# Antibody Fv design against a BFD-like [2Fe-2S]-binding domain-containing protein from Campylobacterales

Target sequence: MTVCICQNVTLDDIADLIEKYGNDPEVIKEKADIGKGCGECLETSCDSVDLPWPYAMANAQAMLKQR

Starting Fv, with the heavy chain (HC) and light chain (LC) each numbered sequentially: VH: EVQLVESGGGLVQPGGSLRLSCAASGFIFRKYAMDWVRQAPGKGLEWVADVQVKKLIIIYNQRFKGRFTLSVDRSKNTLYLQMNSLRAEDTAVYYCARINPRSRPFEYWGQGTLVTVSS VL: DIQMTQSPSSLSASVGDRVTITCKASQDISDELAWYQQKPGKAPKLLIYSASNLETGVPSRFSGSGSGTDFTLTISSLQPEDFATYYCQQTYMFPYTFGQGTKVEIK

All structures and outcomes described here came from computation, not from measurement.

## 1. HC I58M + LC D28N

The first step, HC I58M + LC D28N, was predicted to be helpful and became the parent sequence. Neither HC position 58 in CDR-H2 nor LC position 28 in CDR-L1 touched the target consistently, before or after. Removing a negative charge may have suited this acidic target, but the contacts did not explain the gain.

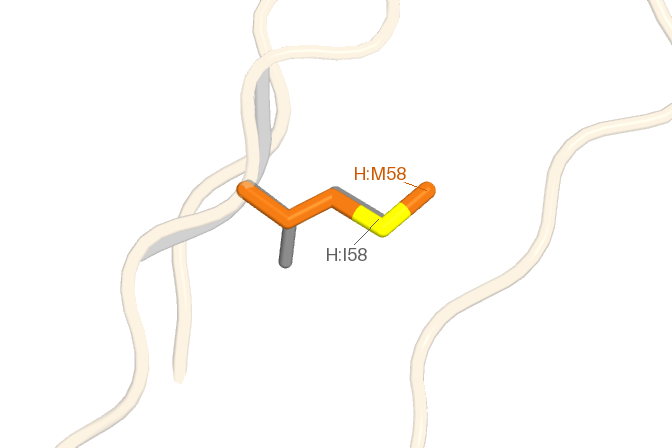
HC I58M, with the old side chain in gray and the new in orange; target residues, blue in the close-ups, are too distant to be drawn here. Only one of the repeated predictions is pictured each time, with dashes for its possible hydrogen bonds; the description keeps to bonds found in a majority of the models.

## 2. HC Q52Y + K54D + K55P + I59F

These four CDR-H2 substitutions were computed to be strongly unfavorable and were dropped. In the parent sequence, HC Q52 hydrogen-bonded to the target's T44 backbone and lay against its Y55. HC K54 formed a salt bridge with target D47, HC K55 bonded to the backbone of target V49, and HC I59 rested on target Y55 and A58.

The variant could not be placed reliably on the target. Aspartate would be expected to repel target D47, and proline cannot donate a hydrogen bond, but the step did not separate the four effects.

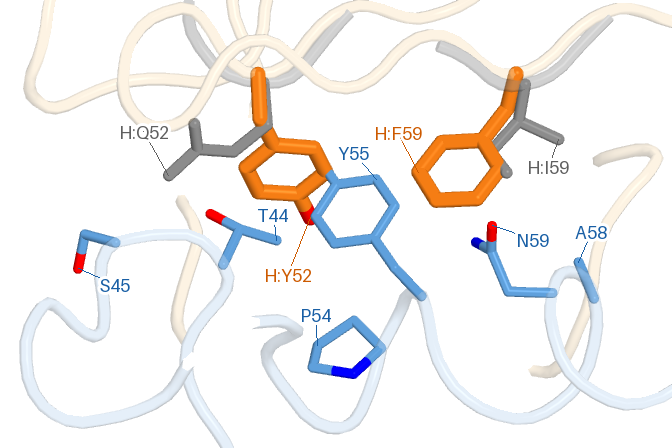
HC I59F and Q52Y, laid onto the earlier pose, with target T44, S45, P54, Y55, A58 and N59.

## 3. HC I57L + R104I

HC I57L + R104I was expected to hurt, so the parent sequence stayed. HC I57 in CDR-H2 had covered target L51 and Y55, while HC R104 in CDR-H3 had lain along target T44 and P54. Afterwards the binding arrangement was uncertain. Leucine branches farther from the backbone than isoleucine, and isoleucine lacks arginine's reach, so either substitution could have loosened the fit.

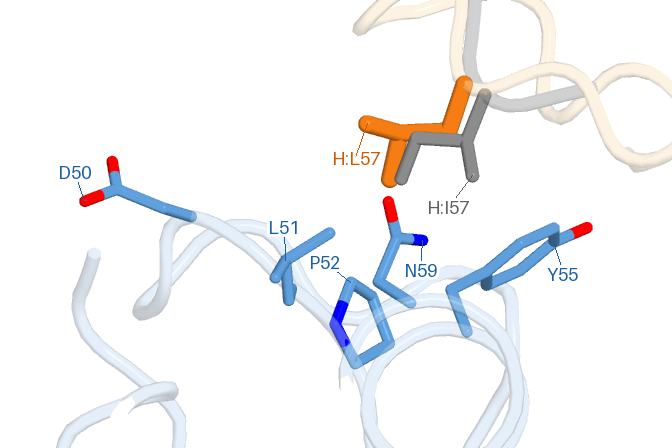
HC I57L beside target D50, L51, P52, Y55 and N59.

## 4. LC Y92N

On its own, LC Y92N in CDR-L3 was predicted to be very helpful, and it was carried forward. The tyrosine had rested on target P25 and E26, hydrogen-bonding to D24 and to the E26 backbone. Asparagine kept the P25 contact and formed a hydrogen bond with E26. Elsewhere, LC E32 gained a salt bridge with target K29, and LC F94 reached target A58.

The smaller residue therefore did better despite making fewer contacts of its own. A plausible reading is that a compact amide suited the acidic start of this target helix and let the neighboring LC residues settle closer.

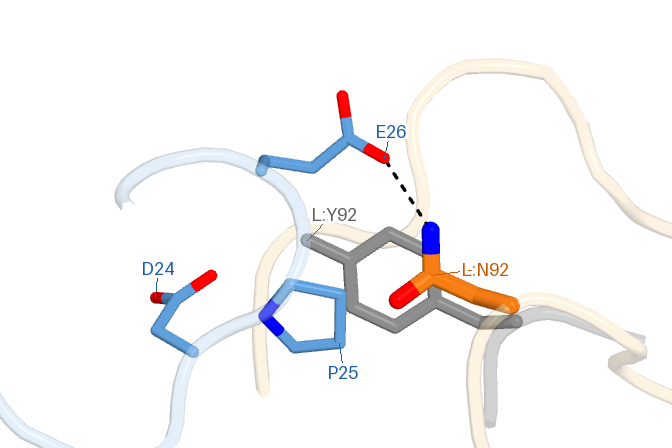
LC Y92N with target D24, P25 and E26.

## 5. HC R30D + LC M93D

Adding HC R30D + LC M93D was computed to be favorable, and both joined the parent sequence. HC position 30 in CDR-H1 stayed clear of the target, and LC D93 in CDR-L3 leaned on target P25 as the methionine had.

Other contacts shifted. HC K55 gained a hydrogen bond to the target's C46 backbone, HC Q52 exchanged its bond to target T44 for simple packing, and LC N92 lost touch with target P25. These changes did not show why two extra acids should help against an acidic surface, or which one mattered.

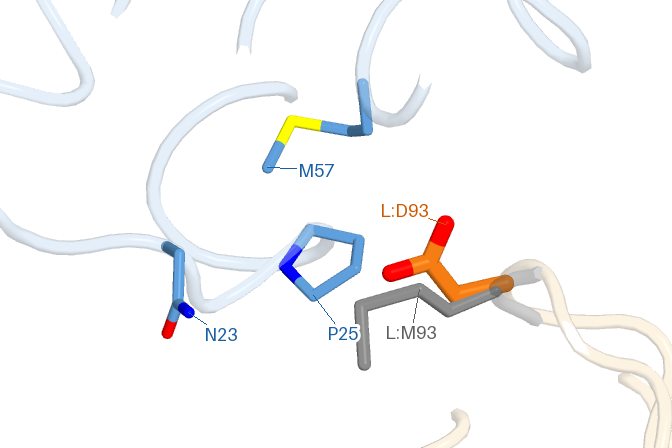
LC M93D with target N23, P25 and M57.

## 6. HC I59F

The single substitution HC I59F was predicted to be very harmful and was discarded. Isoleucine at this CDR-H2 position had fitted against Y55 and A58 on the target's last helix. With phenylalanine, no dependable pose emerged. Both residues are hydrophobic, which suggested that the site was sensitive to side-chain shape. The same substitution could have accounted for much of the loss in step 2.

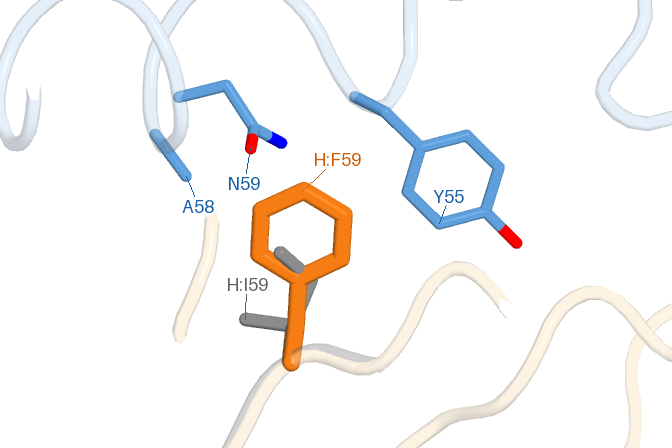
HC I59F, laid onto the earlier pose, with target Y55, A58 and N59.

## 7. HC Q52N + LC N92Y

HC Q52N + LC N92Y was expected to hurt badly, and neither was kept. The shorter HC N52 still met target Y55 and hydrogen-bonded to the target's T44 backbone. LC Y92 recovered its original contacts with target D24, P25 and E26, but the salt bridge from LC E32 to target K29 disappeared, as did a contact between LC N28 and target E26.

This largely mirrored step 4, making the returning tyrosine the likelier cause, although a cost from HC Q52N could not be excluded.

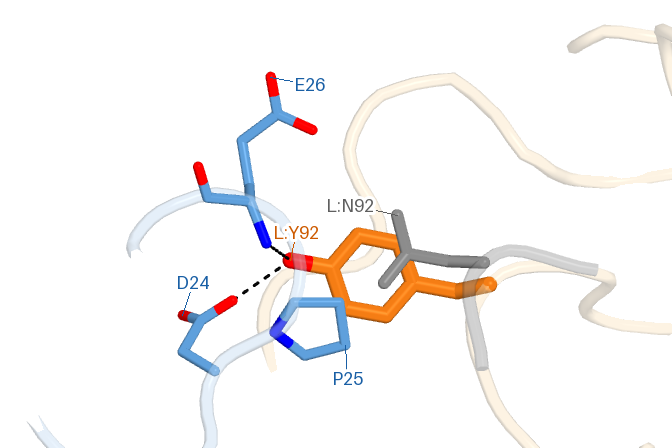
LC N92Y with target D24, P25 and E26.

## 8. HC K31R + V51I + I57M + LC F94V

Together, these substitutions were computed to be highly unfavorable, leaving the parent sequence unchanged. HC K31 and V51 had only grazed target S45 and Y55, respectively. The other two had larger roles: HC I57 lay on target L51 and Y55, and LC F94 on target Y55 and A58.

The variant had no well-defined placement. Flexible methionine and small valine may have weakened the hydrophobic enclosure of target Y55 from both chains, though neither was tested alone.

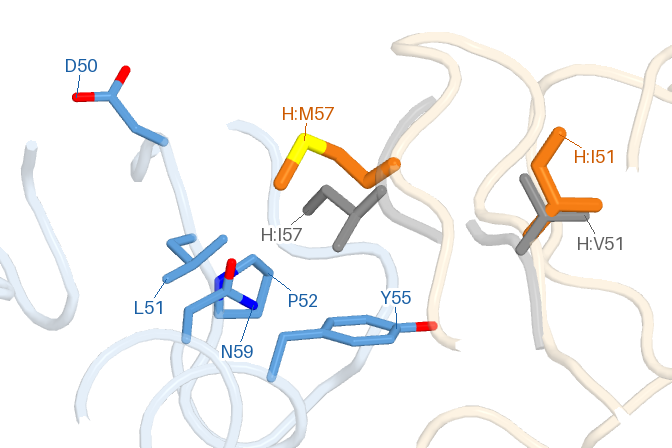
HC I57M and V51I, laid onto the earlier pose, with target D50, L51, P52, Y55 and N59.

## 9. HC K31Y + R104M

The prediction for HC K31Y + R104M was that it would be very harmful, and it was set aside. In CDR-H1, HC Y31 made fuller contact with target S45 than the lysine had. HC M104 kept target P54 but traded T44 for Y55, and LC N28 came away from target E26.

The added packing did not compensate. Losing the T44 contact, or two positive charges near an acidic surface, might have contributed.

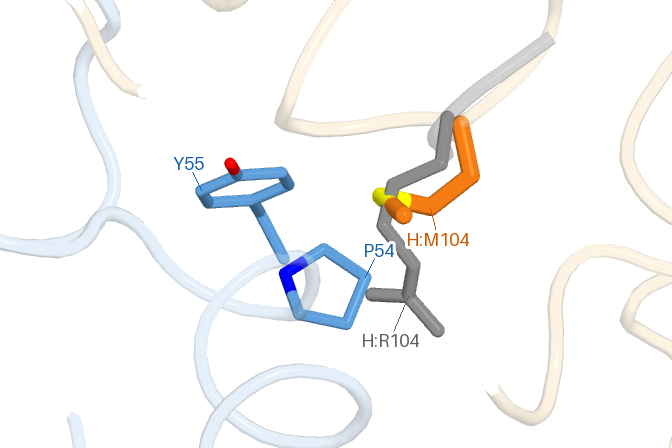
HC R104M, with the old binder laid onto the new pose, beside target P54 and Y55.

## 10. HC I59L + LC N92W

HC I59L + LC N92W was expected to hurt severely and was not retained. HC I59 had contacted target Y55 and A58, and LC N92 had hydrogen-bonded to target E26. The new complex was too uncertain for contacts to be assigned. Tryptophan put a large ring where asparagine had already outperformed tyrosine, while leucine altered a site that appeared sensitive to shape. Either could explain the result.

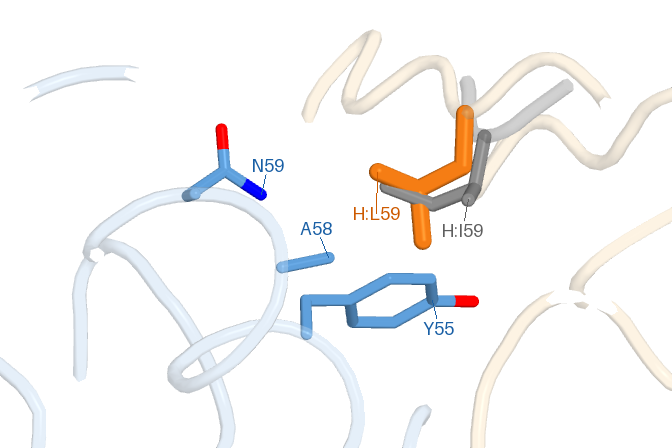
HC I59L with target Y55, A58 and N59.

## 11. HC Q52I + LC F94W

This pair was computed to be strongly unfavorable, and the parent sequence stood. HC I52 kept the glutamine's contact with target Y55 but touched target P52 in place of T44. LC W94 also stayed on target Y55, gaining a hydrogen bond to the P54 backbone and losing A58.

The new bond did not offset the rest. Isoleucine offered no polar group to the target's T44 loop, and the larger indole may have fitted less well beside the helix.

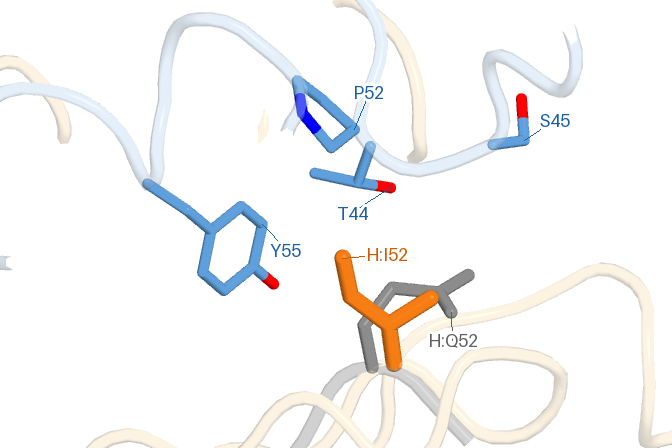
HC Q52I with target T44, S45, P52 and Y55.

## 12. HC K55R + R102Y

Substituting HC K55R + R102Y was predicted to be very harmful, and both were rejected. HC K55 had bonded to the backbone of target C46 and V49 and lain against P52. Arginine instead contacted target D50 and bonded to its backbone. In CDR-H3, HC R102 had formed a salt bridge with target E43 and a hydrogen bond to the G39 backbone. Tyrosine hydrogen-bonded to target E43 and the L42 backbone and touched T44 and P54.

The Fv also adopted a different pose, so these were more than local exchanges. Lysine's compact ammonium group and the charge pair with target E43 may both have supported the earlier orientation.

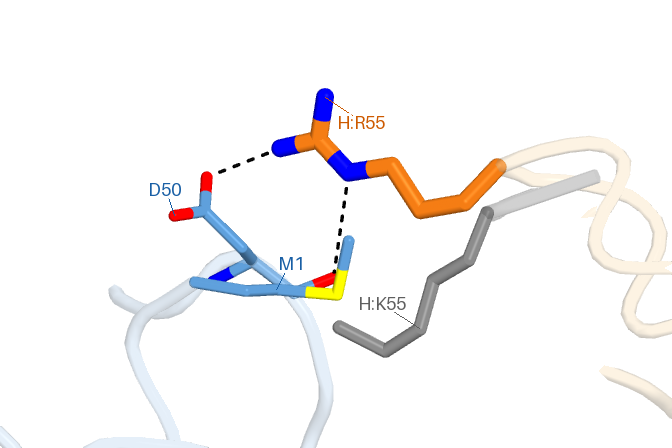
HC K55R, with the old binder laid onto the new pose, beside target M1 and D50.

## 13. HC I57T + LC Q27R + N28G + S30H

This step was expected to hurt considerably and went no further. HC T57 still met target L51 and Y55, though with a smaller, more polar side chain. In CDR-L1, LC Q27 had merely brushed target D24 and P25, whereas arginine lay against D24 and bonded to the N23 backbone. LC G28 gave up most of the asparagine's contact with target E26, and LC H30 remained as peripheral to E26 as the serine.

Poorer hydrophobic cover and a more flexible CDR-L1 were plausible causes, but could not be distinguished.

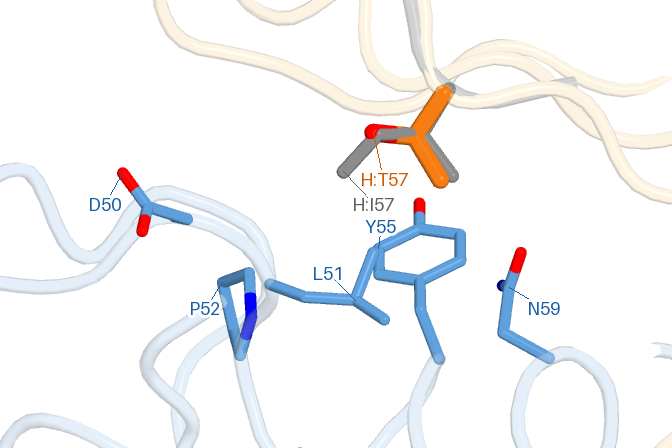
HC I57T with target D50, L51, P52, Y55 and N59.

## 14. HC Q52L + K55Y + R104T + LC N28D

The combination was computed to be very unfavorable and was abandoned. It replaced HC Q52 against target T44 and Y55, HC K55 with its bonds to the target's C46 and V49 backbone, and HC R104 across target T44 and P54. It also restored an acid at LC position 28, which had been touching target E26.

No trustworthy pose resulted. Lost hydrogen bonds, shorter reach and charge repulsion could all have played a part.

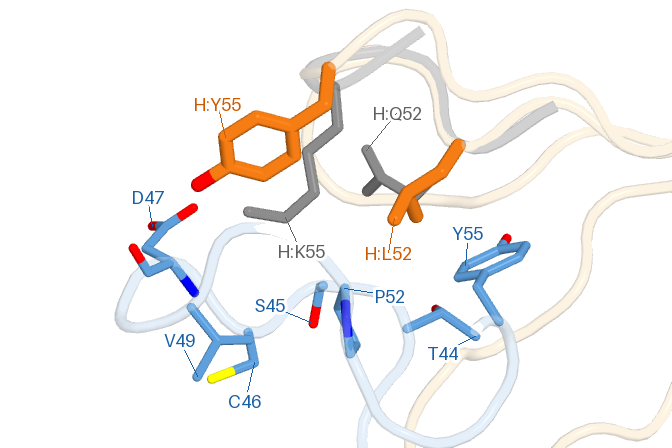
HC K55Y and Q52L, laid onto the earlier pose, with target T44, S45, C46, D47, V49, P52 and Y55.

## 15. HC R104Y + P105A + LC E32D + E55Q

These four substitutions were predicted to be helpful and formed the new parent sequence. HC Y104 preserved the arginine's contacts with target T44 and P54, and it added both packing against L42 and a hydrogen bond to that residue's backbone. HC Q52 regained its bond to the target's T44 backbone. LC D32 lost the salt bridge with target K29 and remained near the like-charged E26. HC position 105 in CDR-H3 and LC position 55 in CDR-L2 made no lasting contact in either form.

Tyrosine's ring and hydroxyl offered the most visible explanation, although its contribution was not isolated. The gain also suggested that neither a positive charge at HC position 104 nor the bridge to target K29 was essential.

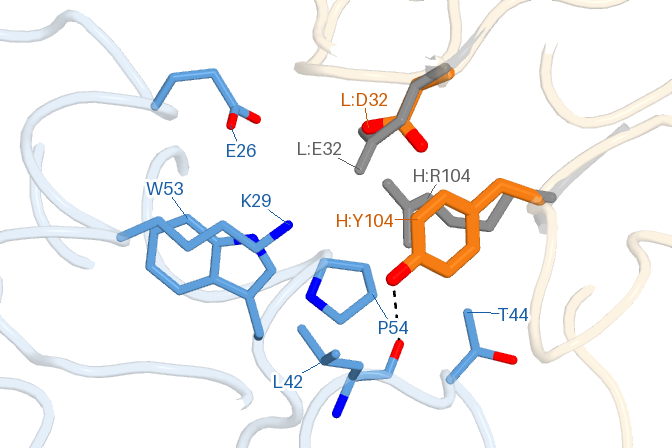
HC R104Y and LC E32D with target E26, K29, L42, T44, W53 and P54.

## 16. HC A33G + LC F94L

HC A33G + LC F94L was expected to hurt greatly and was not adopted. HC A33 in CDR-H1 had lightly touched target T44 and Y55, and glycine lost even that. LC F94 had sat against target Y55, whereas leucine only skimmed P54 and Y55. HC I59 also lost target Y55, and LC N28 lost target E26. Trimming two side chains around Y55 probably loosened the surrounding interface.

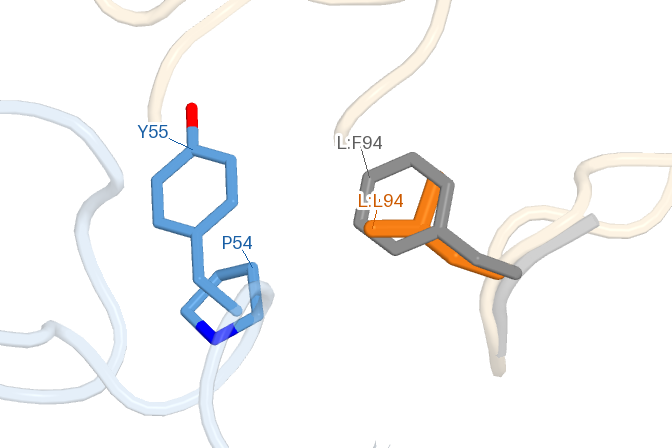
LC F94L with target P54 and Y55.

## The final design

The best design overall came from step 15. It was computed to be far more favorable than the start, with a confidently predicted interface. It carried HC R30D + I58M + R104Y + P105A and LC D28N + E32D + E55Q + Y92N + M93D.

Final sequence: VH: EVQLVESGGGLVQPGGSLRLSCAASGFIFDKYAMDWVRQAPGKGLEWVADVQVKKLIMIYNQRFKGRFTLSVDRSKNTLYLQMNSLRAEDTAVYYCARINPRSYAFEYWGQGTLVTVSS VL: DIQMTQSPSSLSASVGDRVTITCKASQNISDDLAWYQQKPGKAPKLLIYSASNLQTGVPSRFSGSGSGTDFTLTISSLQPEDFATYYCQQTNDFPYTFGQGTKVEIK

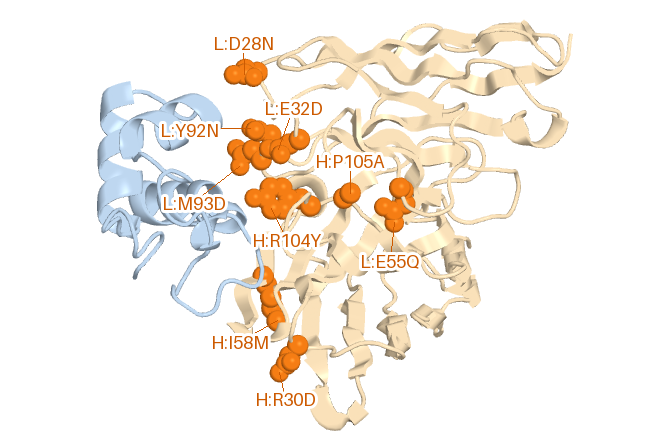
The final complex, with the target in pale blue, the binder in pale orange and the side chains that differ from the start as orange spheres.

## What the predictions favored

The predictions favored a close-fitting enclosure around target Y55. HC I57, HC I59 and LC F94 supplied the hydrophobic surfaces, HC D50 supplied a hydrogen bond, and HC Q52 linked Y55 to the target's T44 backbone. Every step that changed HC Q52, I57, I59 or LC F94 fared worse, even with similar residues, though only HC I59F was tested alone.

Along target L42 to V49, the favored designs combined positive charges with backbone hydrogen bonds. HC K54 paired with target D47 and HC R102 with target E43, while HC K55 bonded to the backbone of target C46 and V49, and the HC P101 backbone to that of target T44. At HC position 104, tyrosine spanning target L42, T44 and P54 belonged to the best design, whereas isoleucine, methionine and threonine appeared only in poorer combinations.

Near target P25 and E26, the predictions preferred small polar side chains. The clearest evidence was for LC N92, with LC N28 and D93 as less certain companions. The changes to avoid were large rings at LC position 92 or HC position 59, smaller side chains around target Y55, and removal of the charges facing target E43 and D47. An added contact was not by itself a sign of better predicted binding.